The target is an acylphosphatase from the unclassified Parcubacteria group.

Target sequence: MAYEIRITVYGRVQGVFYRSWIKERADALGLTGYVRNDPDGSVTILAQGPEDAIEKFLRAAERGSRFSRVERIVHETIPIEKSTYADFRTL

Starting nanobody, numbered sequentially: QVQLQESGGGLVQAGGSLRLSCAASGRSFSIDDMGWFRQAPGKEREFVAAIDWDTGRANYADSVKGRFTISRDNAKNTVYLQMNSLKPEDTAVYYCAAAAHLSPTSLRFYWGQGTQVTVSS

The two are predicted to dock like this:
């Protein structure tokens, strides 16, 4: 069974190489989906994969890159039949 | 592949100014973030400043806020660091860094060769 997590990250998370950190972690965990900067200064992440990989990924997103400061994170995980993304992209 | 070329380093007296430039070049790439790191002898490389390429949102290390300004020229794929009120503690090799796509799935982090900044008292 695969899962999909949607994460919104608030704090000092744009202009600090956060998206590249997320991309690196997603690729290392074999996750597909995307990460993007939002106009309000937050970052949205959508990731799909096994539950264990999703849990590790969420902890990485909460920790952030060395230069970011994650102040608040909101997330929701749902089960899915199969992945709907072929890779992990930065938008 | 993306290549980064720094310029503008040198020797300057305390209180002086320098302007660093870093041009990104290569075939078919787009930049997400660009910025500057520095490394003094015997110390770890540390963050100085970075700019979000699309929005222009900038962030600075606390030690340089108010003295350093990062800016970009999107047309030239170039980032600048204006360094004012320089202190001997700013002495370091300054490295340009970029996070850039070659394709939607090929985001990579690139480093320049570094440029020496020496601030004499």

Every structure and outcome here is computed, and none rests on a binding measurement.

## Mutant 1

The starting nanobody is the first baseline. Its Asp33 in CDR1 rests on target Phe17, and its Leu107 in CDR3 on target Ser20 and Lys23. What does Asp33Asn/Leu107Arg do?

Prediction: The mutant comes out behind, so the baseline stays. No reliable pose emerges. Arginine near target Lys23 could be repelled, but either replacement may be responsible.

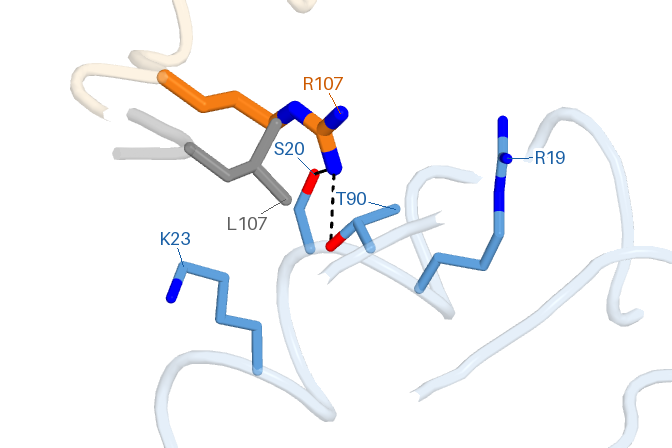
Leu107Arg, with the old side chain gray, the new one orange, and target Arg19, Ser20, Lys23 and Thr90 blue. These views use one predicted model apiece and draw its polar contacts as dashes; the discussion ignores those that don't recur across predictions.

## Mutant 2

Binder Asp32 lies against target Arg19 and hydrogen-bonds to it through its own backbone. Binder Asp33 contacts target Phe17, which Ala98 only grazes. How does Asp32Asn/Asp33Asn/Ala98Leu fare?

Prediction: It falls behind, with its placement uncertain. Removing negative charge near target Arg19 may hurt, as may the added bulk.

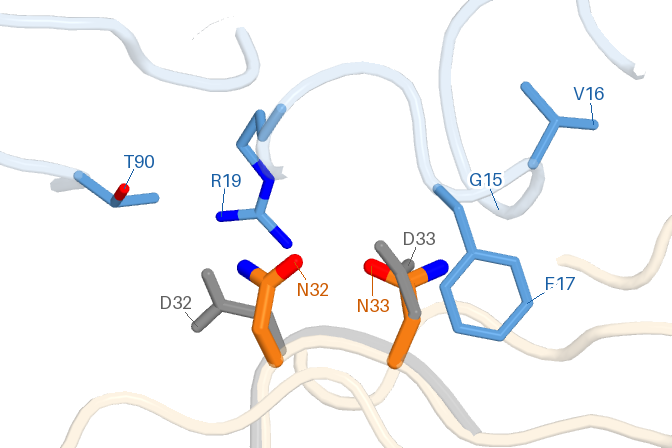
Asp32Asn and Asp33Asn overlaid on the baseline pose, near target Phe17 and Arg19.

## Mutant 3

Binder Gly35 in CDR1 brushes target Phe17, while Pro104 in CDR3 leans on target Arg89. What follows from Gly35Leu/Pro104Phe?

Prediction: The pair ends up behind, without a dependable pose. Leucine may crowd the interface, or losing proline may loosen CDR3.

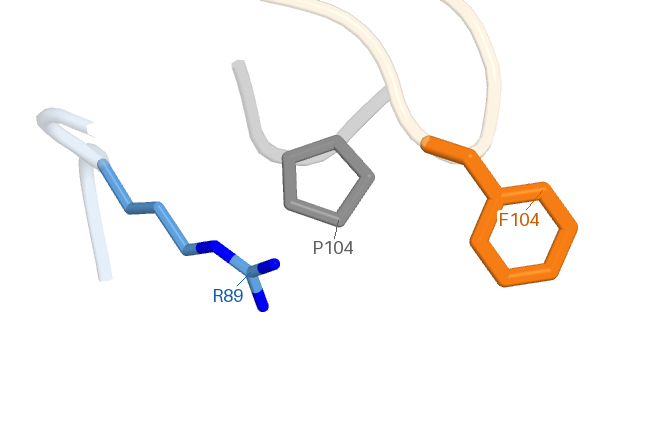
Pro104Phe overlaid on the baseline pose, beside target Arg89.

## Mutant 4

Binder Asp32 meets target Arg19 through packing and a backbone hydrogen bond. What does Asp32Leu change?

Prediction: It comes out ahead and becomes the baseline. Leucine loses the hydrogen bond but lies against target Arg19, Ser20 and Thr90, and binder Asp54 gains a salt bridge to Arg19. Arginine's stem and threonine's methyl group offer nonpolar surface, which probably suits leucine.

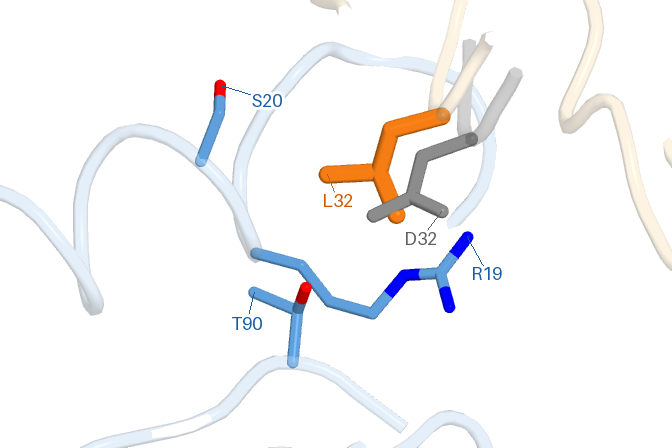
Asp32Leu with target Arg19, Ser20 and Thr90.

## Mutant 5

Binder Asp33 touches target Phe17 and now hydrogen-bonds to its backbone. Binder Phe109 in CDR3 also rests on Phe17, and Gly35 skims it. Where does Asp33Glu/Gly35Ala/Phe109Ala land?

Prediction: About level, leaving the baseline unchanged. Glu33 keeps the aspartate's contacts, while neither alanine touches the target consistently. Fresh packing on target Gly15, Val16 and Phe17 may offset lost polar links to Arg19, Asn37 and Arg66.

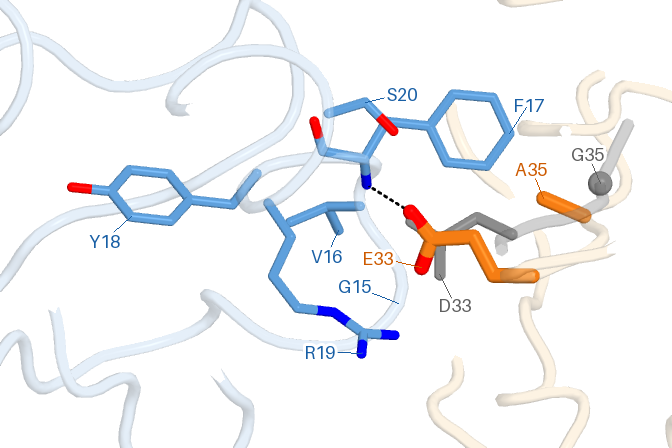
Asp33Glu and Gly35Ala near target Gly15, Val16 and Phe17.

## Mutant 6

Binder Phe109 sits against target Phe17. What happens with Phe109His alone?

Prediction: This one moves ahead and is carried forward. Histidine contacts and hydrogen-bonds to target Ser20 and Glu24, although binder Asp54 loses its salt bridge. A ring with polar nitrogens seems to suit this face of the target helix.

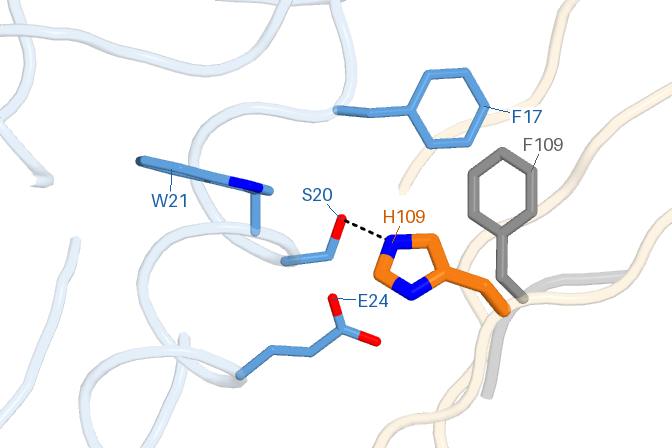
Phe109His with target Phe17, Ser20 and Glu24.

## Mutant 7

Binder Asp33 contacts target Phe17 and forms a salt bridge with Arg19. In CDR2, Asp52 also pairs with target Arg19 and hydrogen-bonds to Asn37, while Asn59 rests on target Arg12 and Val16. How does Asp33Tyr/Asp52Trp/Asn59Glu compare?

Prediction: It lands far behind, and no trustworthy pose is found. Large rings displace the acidic partners of target Arg19, a plausible cause, though no replacement is isolated.

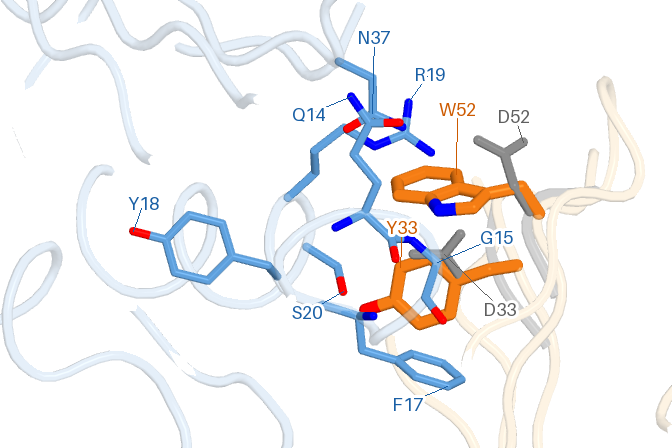
Asp33Tyr and Asp52Trp overlaid on the baseline pose, near target Phe17, Arg19 and Asn37.

## Mutant 8

Binder Leu32 nestles against target Arg19 and Thr90. What does Leu32Phe bring?

Prediction: The mutant trails the baseline. Phenylalanine reaches the same residues, but binder His109 stops packing against target Glu24. The rigid ring may fit less comfortably and shift the binder.

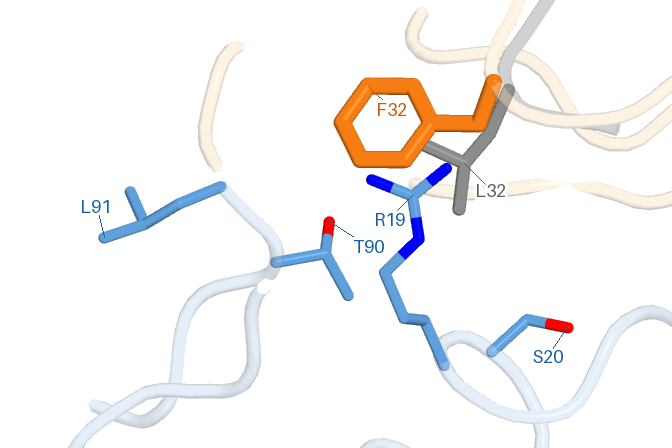
Leu32Phe with target Arg19 and Thr90.

## Mutant 9

Binder Leu102 in CDR3 has no lasting contact with the target. What is the effect of Leu102Ile?

Prediction: The two finish about even, and the baseline stands. Isoleucine also stays clear of the target, which likely explains the tie.

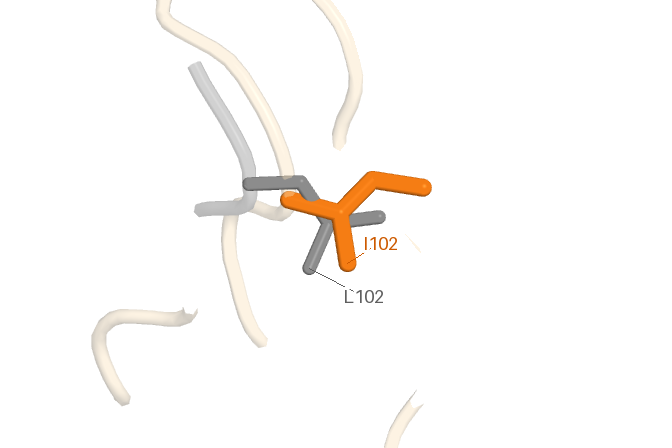
Leu102Ile, with no target residue near enough to draw.

## Mutant 10

In CDR3, His101 hydrogen-bonds to target Thr90, and Leu102 has no steady partner. Binder Thr105 touches target Asp87, and its backbone bonds to target Lys23. How does His101Asn/Leu102Ile/Thr105Val do?

Prediction: It pulls ahead, and all three replacements enter the baseline. Their contacts are unchanged. Binder Leu32 gains a backbone hydrogen bond to target Arg19, while Asp33 loses its bond to target Phe17's backbone. These contacts do not clearly explain the gain, and no single replacement earns the credit.

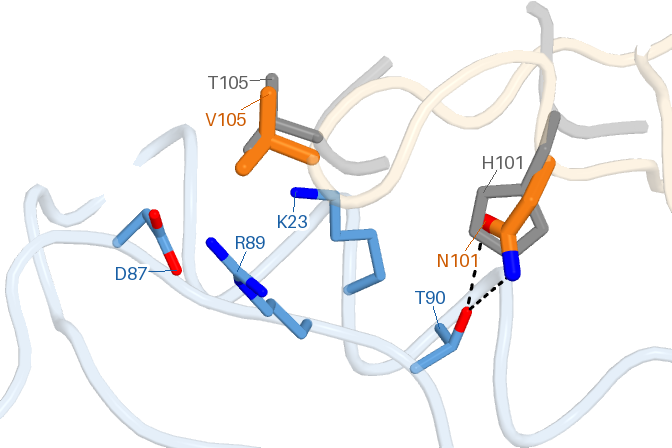
Thr105Val and His101Asn with target Lys23, Asp87 and Thr90.

## Mutant 11

Binder Leu107 covers target Ser20 and Lys23. Where does Leu107Ala leave the design?

Prediction: Behind the baseline. Alanine reaches only Lys23, and binder His109 no longer packs against target Glu24. Despite a new bond from binder Asn101 to target Thr90's backbone, leucine's coverage of the helix appears to be missed.

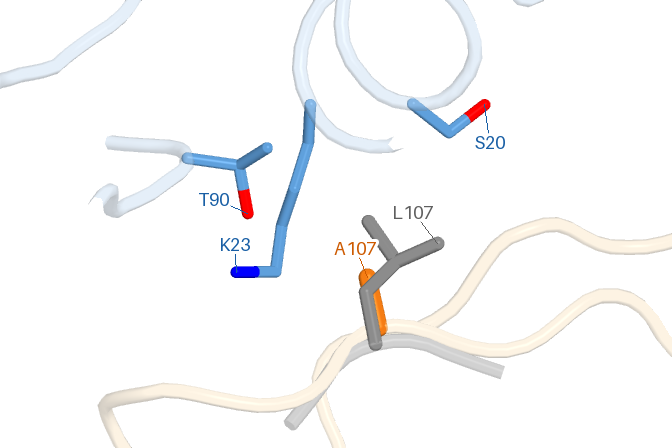
Leu107Ala with target Ser20, Lys23 and Thr90.

## Mutant 12

Binder Val105 touches target Asp87 and bonds to Lys23 through its own backbone. What does Val105Glu do?

Prediction: It draws roughly level and is not kept. Both contacts survive, although glutamate brings like charge near Asp87. The backbone bond may matter more here than the side chain.

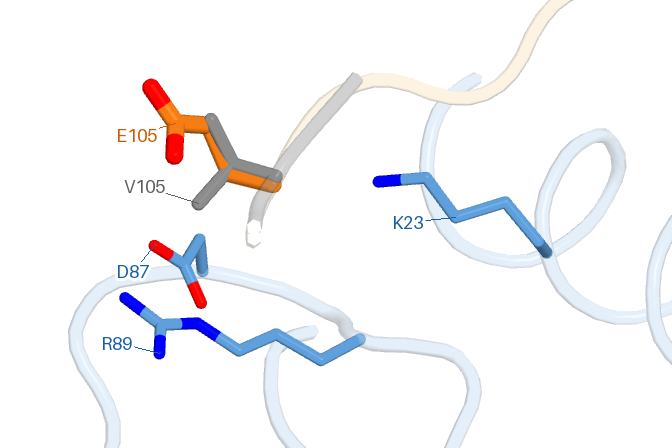
Val105Glu with target Lys23, Asp87 and Arg89.

## Mutant 13

Binder Gly35 only just reaches target Phe17. How does Gly35Val fare?

Prediction: It comes out behind. Valine packs against Phe17, and binder Asp33 gains contacts with target Gly15 and Arg19. However, binder Ala50 loses Phe17 and Leu107 loses target Lys23. The branched side chain probably pushes its neighbours out of position.

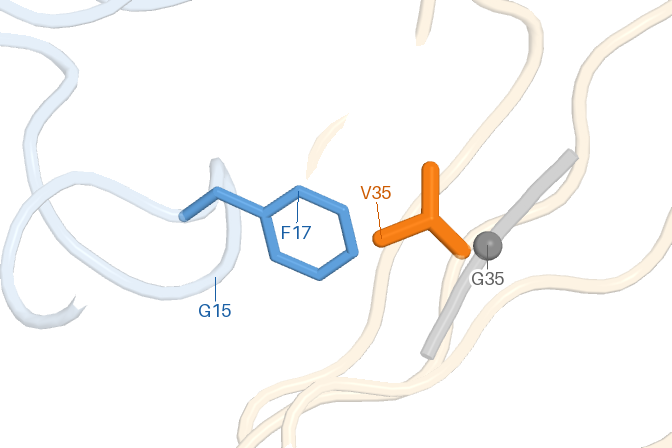
Gly35Val with target Gly15 and Phe17.

## Mutant 14

Binder Met34 and Gly35 both skim target Phe17. Binder Asp52 forms a salt bridge with target Arg19 and a hydrogen bond with Asn37. What comes of Met34Leu/Gly35Ala/Asp52Leu?

Prediction: The design drops far behind. Leu34 makes no steady contact, Ala35 grazes target Gly15, and Leu52 trades its polar links for packing on target Gln14. Binder Arg57 also loses its bond to Gln14. Removing Asp52 is a likely culprit, since Gly35Ala was tolerated in mutant 5, but Met34Leu could contribute.

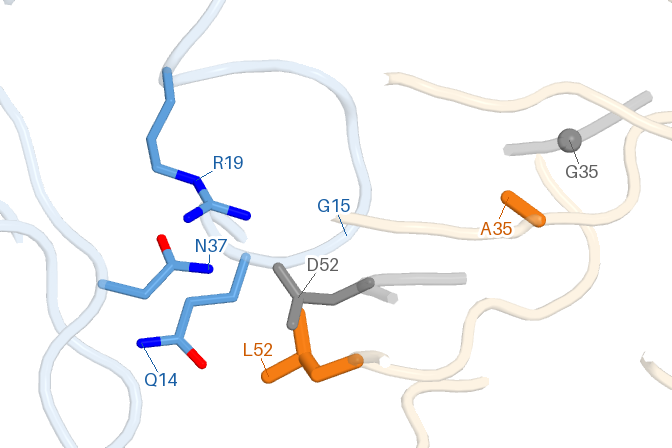
Asp52Leu and Gly35Ala with target Gln14, Gly15, Arg19 and Asn37.

## Mutant 15

Binder Thr55 in CDR2 lightly touches target Gln14, as Ala97 in CDR3 does target Phe17. How does Thr55Asn/Ala97Asp compare?

Prediction: The pair finishes ahead and joins the baseline. Asn55 hydrogen-bonds to Gln14, and Asp97 lies against Phe17. Binder Asn59 gains a bond to target Gly15's backbone, while His109 leaves target Glu24 for Phe17. Amides pair readily, so the Gln14 bond may help, though this mutant cannot separate the replacements.

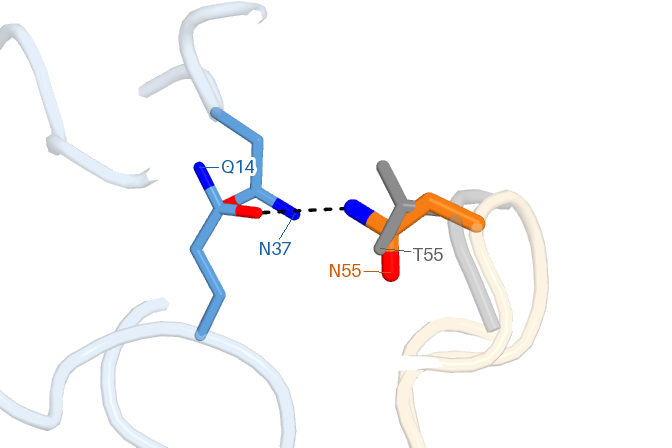
Thr55Asn with target Gln14 and Asn37.

## Mutant 16

Binder Ala99 in CDR3 sits on target Phe17, and Leu107 spans target Ser20, Lys23 and Thr90. What does Ala99Ile/Leu107Gln change?

Prediction: It puts the design far behind. Ile99 reaches Phe17 and Ser20. Gln107 still lies along the helix and hydrogen-bonds to Thr90 and Ser20's backbone. Yet binder Asn101 loses its Thr90 bond and His109 loses Phe17. Crowding at 99 or burying a polar group at 107 could outweigh the added contacts.

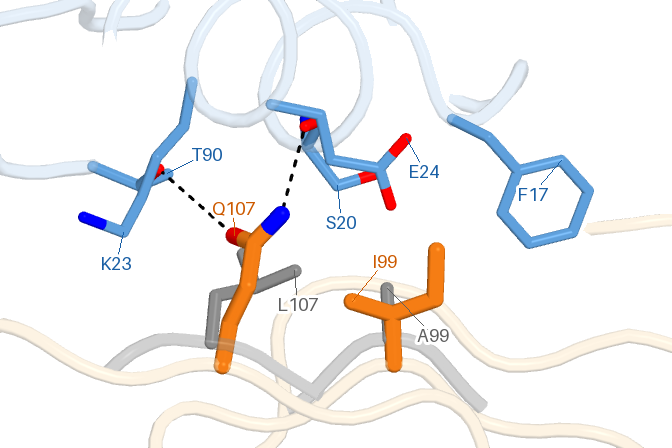
Leu107Gln and Ala99Ile with target Phe17, Ser20, Lys23 and Thr90.

## Mutant 17

Binder Asn55 hydrogen-bonds to target Gln14. What happens with Asn55Thr, which leaves Asp97 in place?

Prediction: The reversal slips behind. Threonine scarcely reaches Gln14, and the bond disappears. This isolates a benefit from Asn55, probably because its longer amide side chain spans the gap.

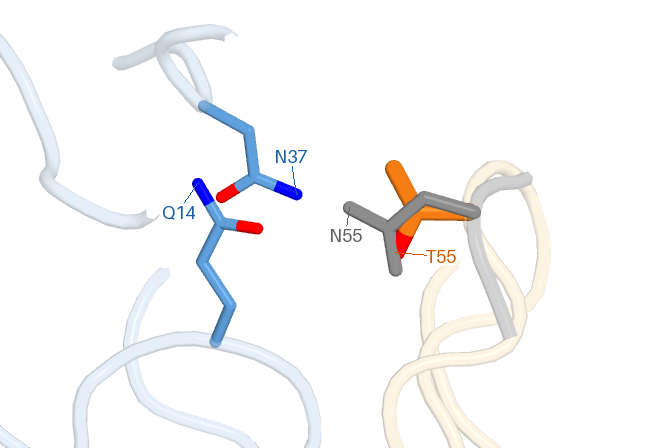
Asn55Thr with target Gln14 and Asn37.

## Mutant 18

Binder Leu32 contacts target Arg19 and Thr90, with a backbone bond to Arg19. Binder Asp33 touches target Phe17, and Leu107 covers target Ser20, Lys23 and Thr90. Where does Leu32Phe/Asp33Glu/Leu107Pro land?

Prediction: Far behind. Glu33 bonds to the target backbone from Gly15 to Phe17, but Phe32 keeps only Thr90 and Pro107 only Lys23. Binder Asn59, Asn101 and Val105 lose hydrogen bonds. Proline may distort CDR3, and Leu32Phe was already unfavorable alone.

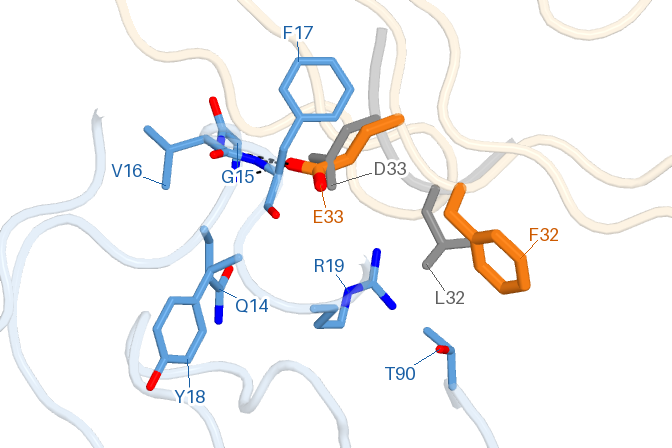
Asp33Glu and Leu32Phe with target Gly15, Val16, Phe17, Arg19 and Thr90.

## Mutant 19

Binder Asn101 hydrogen-bonds to target Thr90, while His109 rests on target Phe17 and bonds to Ser20. How does Asn101Tyr/His109Leu do?

Prediction: It comes out behind. Tyr101 still bonds to Thr90 and reaches target Lys23, but Leu109 merely brushes Ser20, and binder Asp97 loses Phe17. Leucine's side chain cannot hydrogen-bond, which may explain the setback, though tyrosine's bulk could also matter.

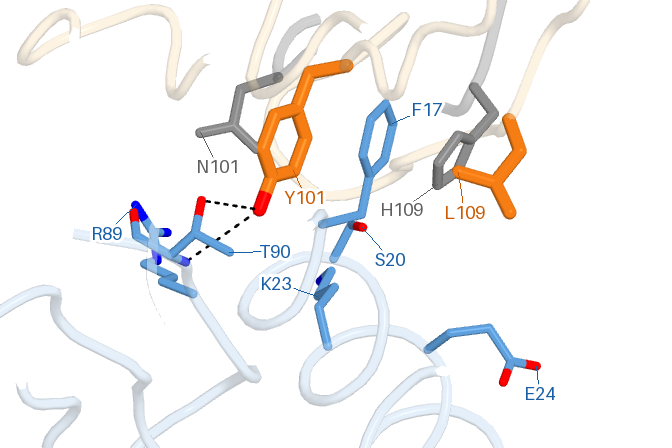
Asn101Tyr and His109Leu with target Phe17, Ser20, Lys23 and Thr90.

## What the target wants

The best design overall is mutant 15, carrying Asp32Leu/Thr55Asn/Ala97Asp/His101Asn/Leu102Ile/Thr105Val/Phe109His. It comes out far ahead of the start in the prediction, with a confidently modelled interface.

Final sequence: QVQLQESGGGLVQAGGSLRLSCAASGRSFSILDMGWFRQAPGKEREFVAAIDWDNGRANYADSVKGRFTISRDNAKNTVYLQMNSLKPEDTAVYYCDAAANISPVSLRHYWGQGTQVTVSS

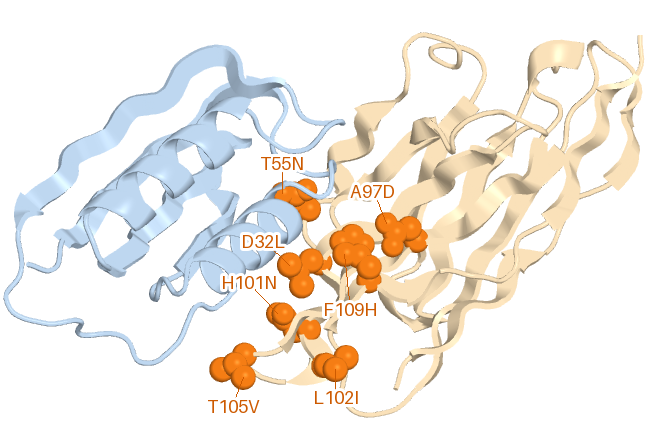
The final complex, with the target pale blue, the binder pale orange and the replaced side chains as orange spheres.

The predictions favor surrounding target Phe17 with binder Asp33, Ala50, Asp97, Ala99, His109 and framework Phe37. Framework Phe37 and Phe47 also cover target Phe67.

Along the target helix, they favor leucine at binder 32 against Arg19 and Thr90, leucine at 107 across Ser20 and Lys23, and histidine at 109 bonding to Ser20. Binder Asn101 holds target Thr90, while positions 102 and 105 tolerate the alternatives tried.

In CDR2 they favor polar side chains: Asp52 for target Arg19 and Asn37, Asn55 and Arg57 for target Gln14, and Asn59 for the neighbouring target backbone.

The predictions argue against phenylalanine at binder 32, valine at 35, threonine at 55 and alanine at 107. Removing the acid at 33 or 52, or enlarging 99, also looks risky, though that evidence comes only from combined replacements.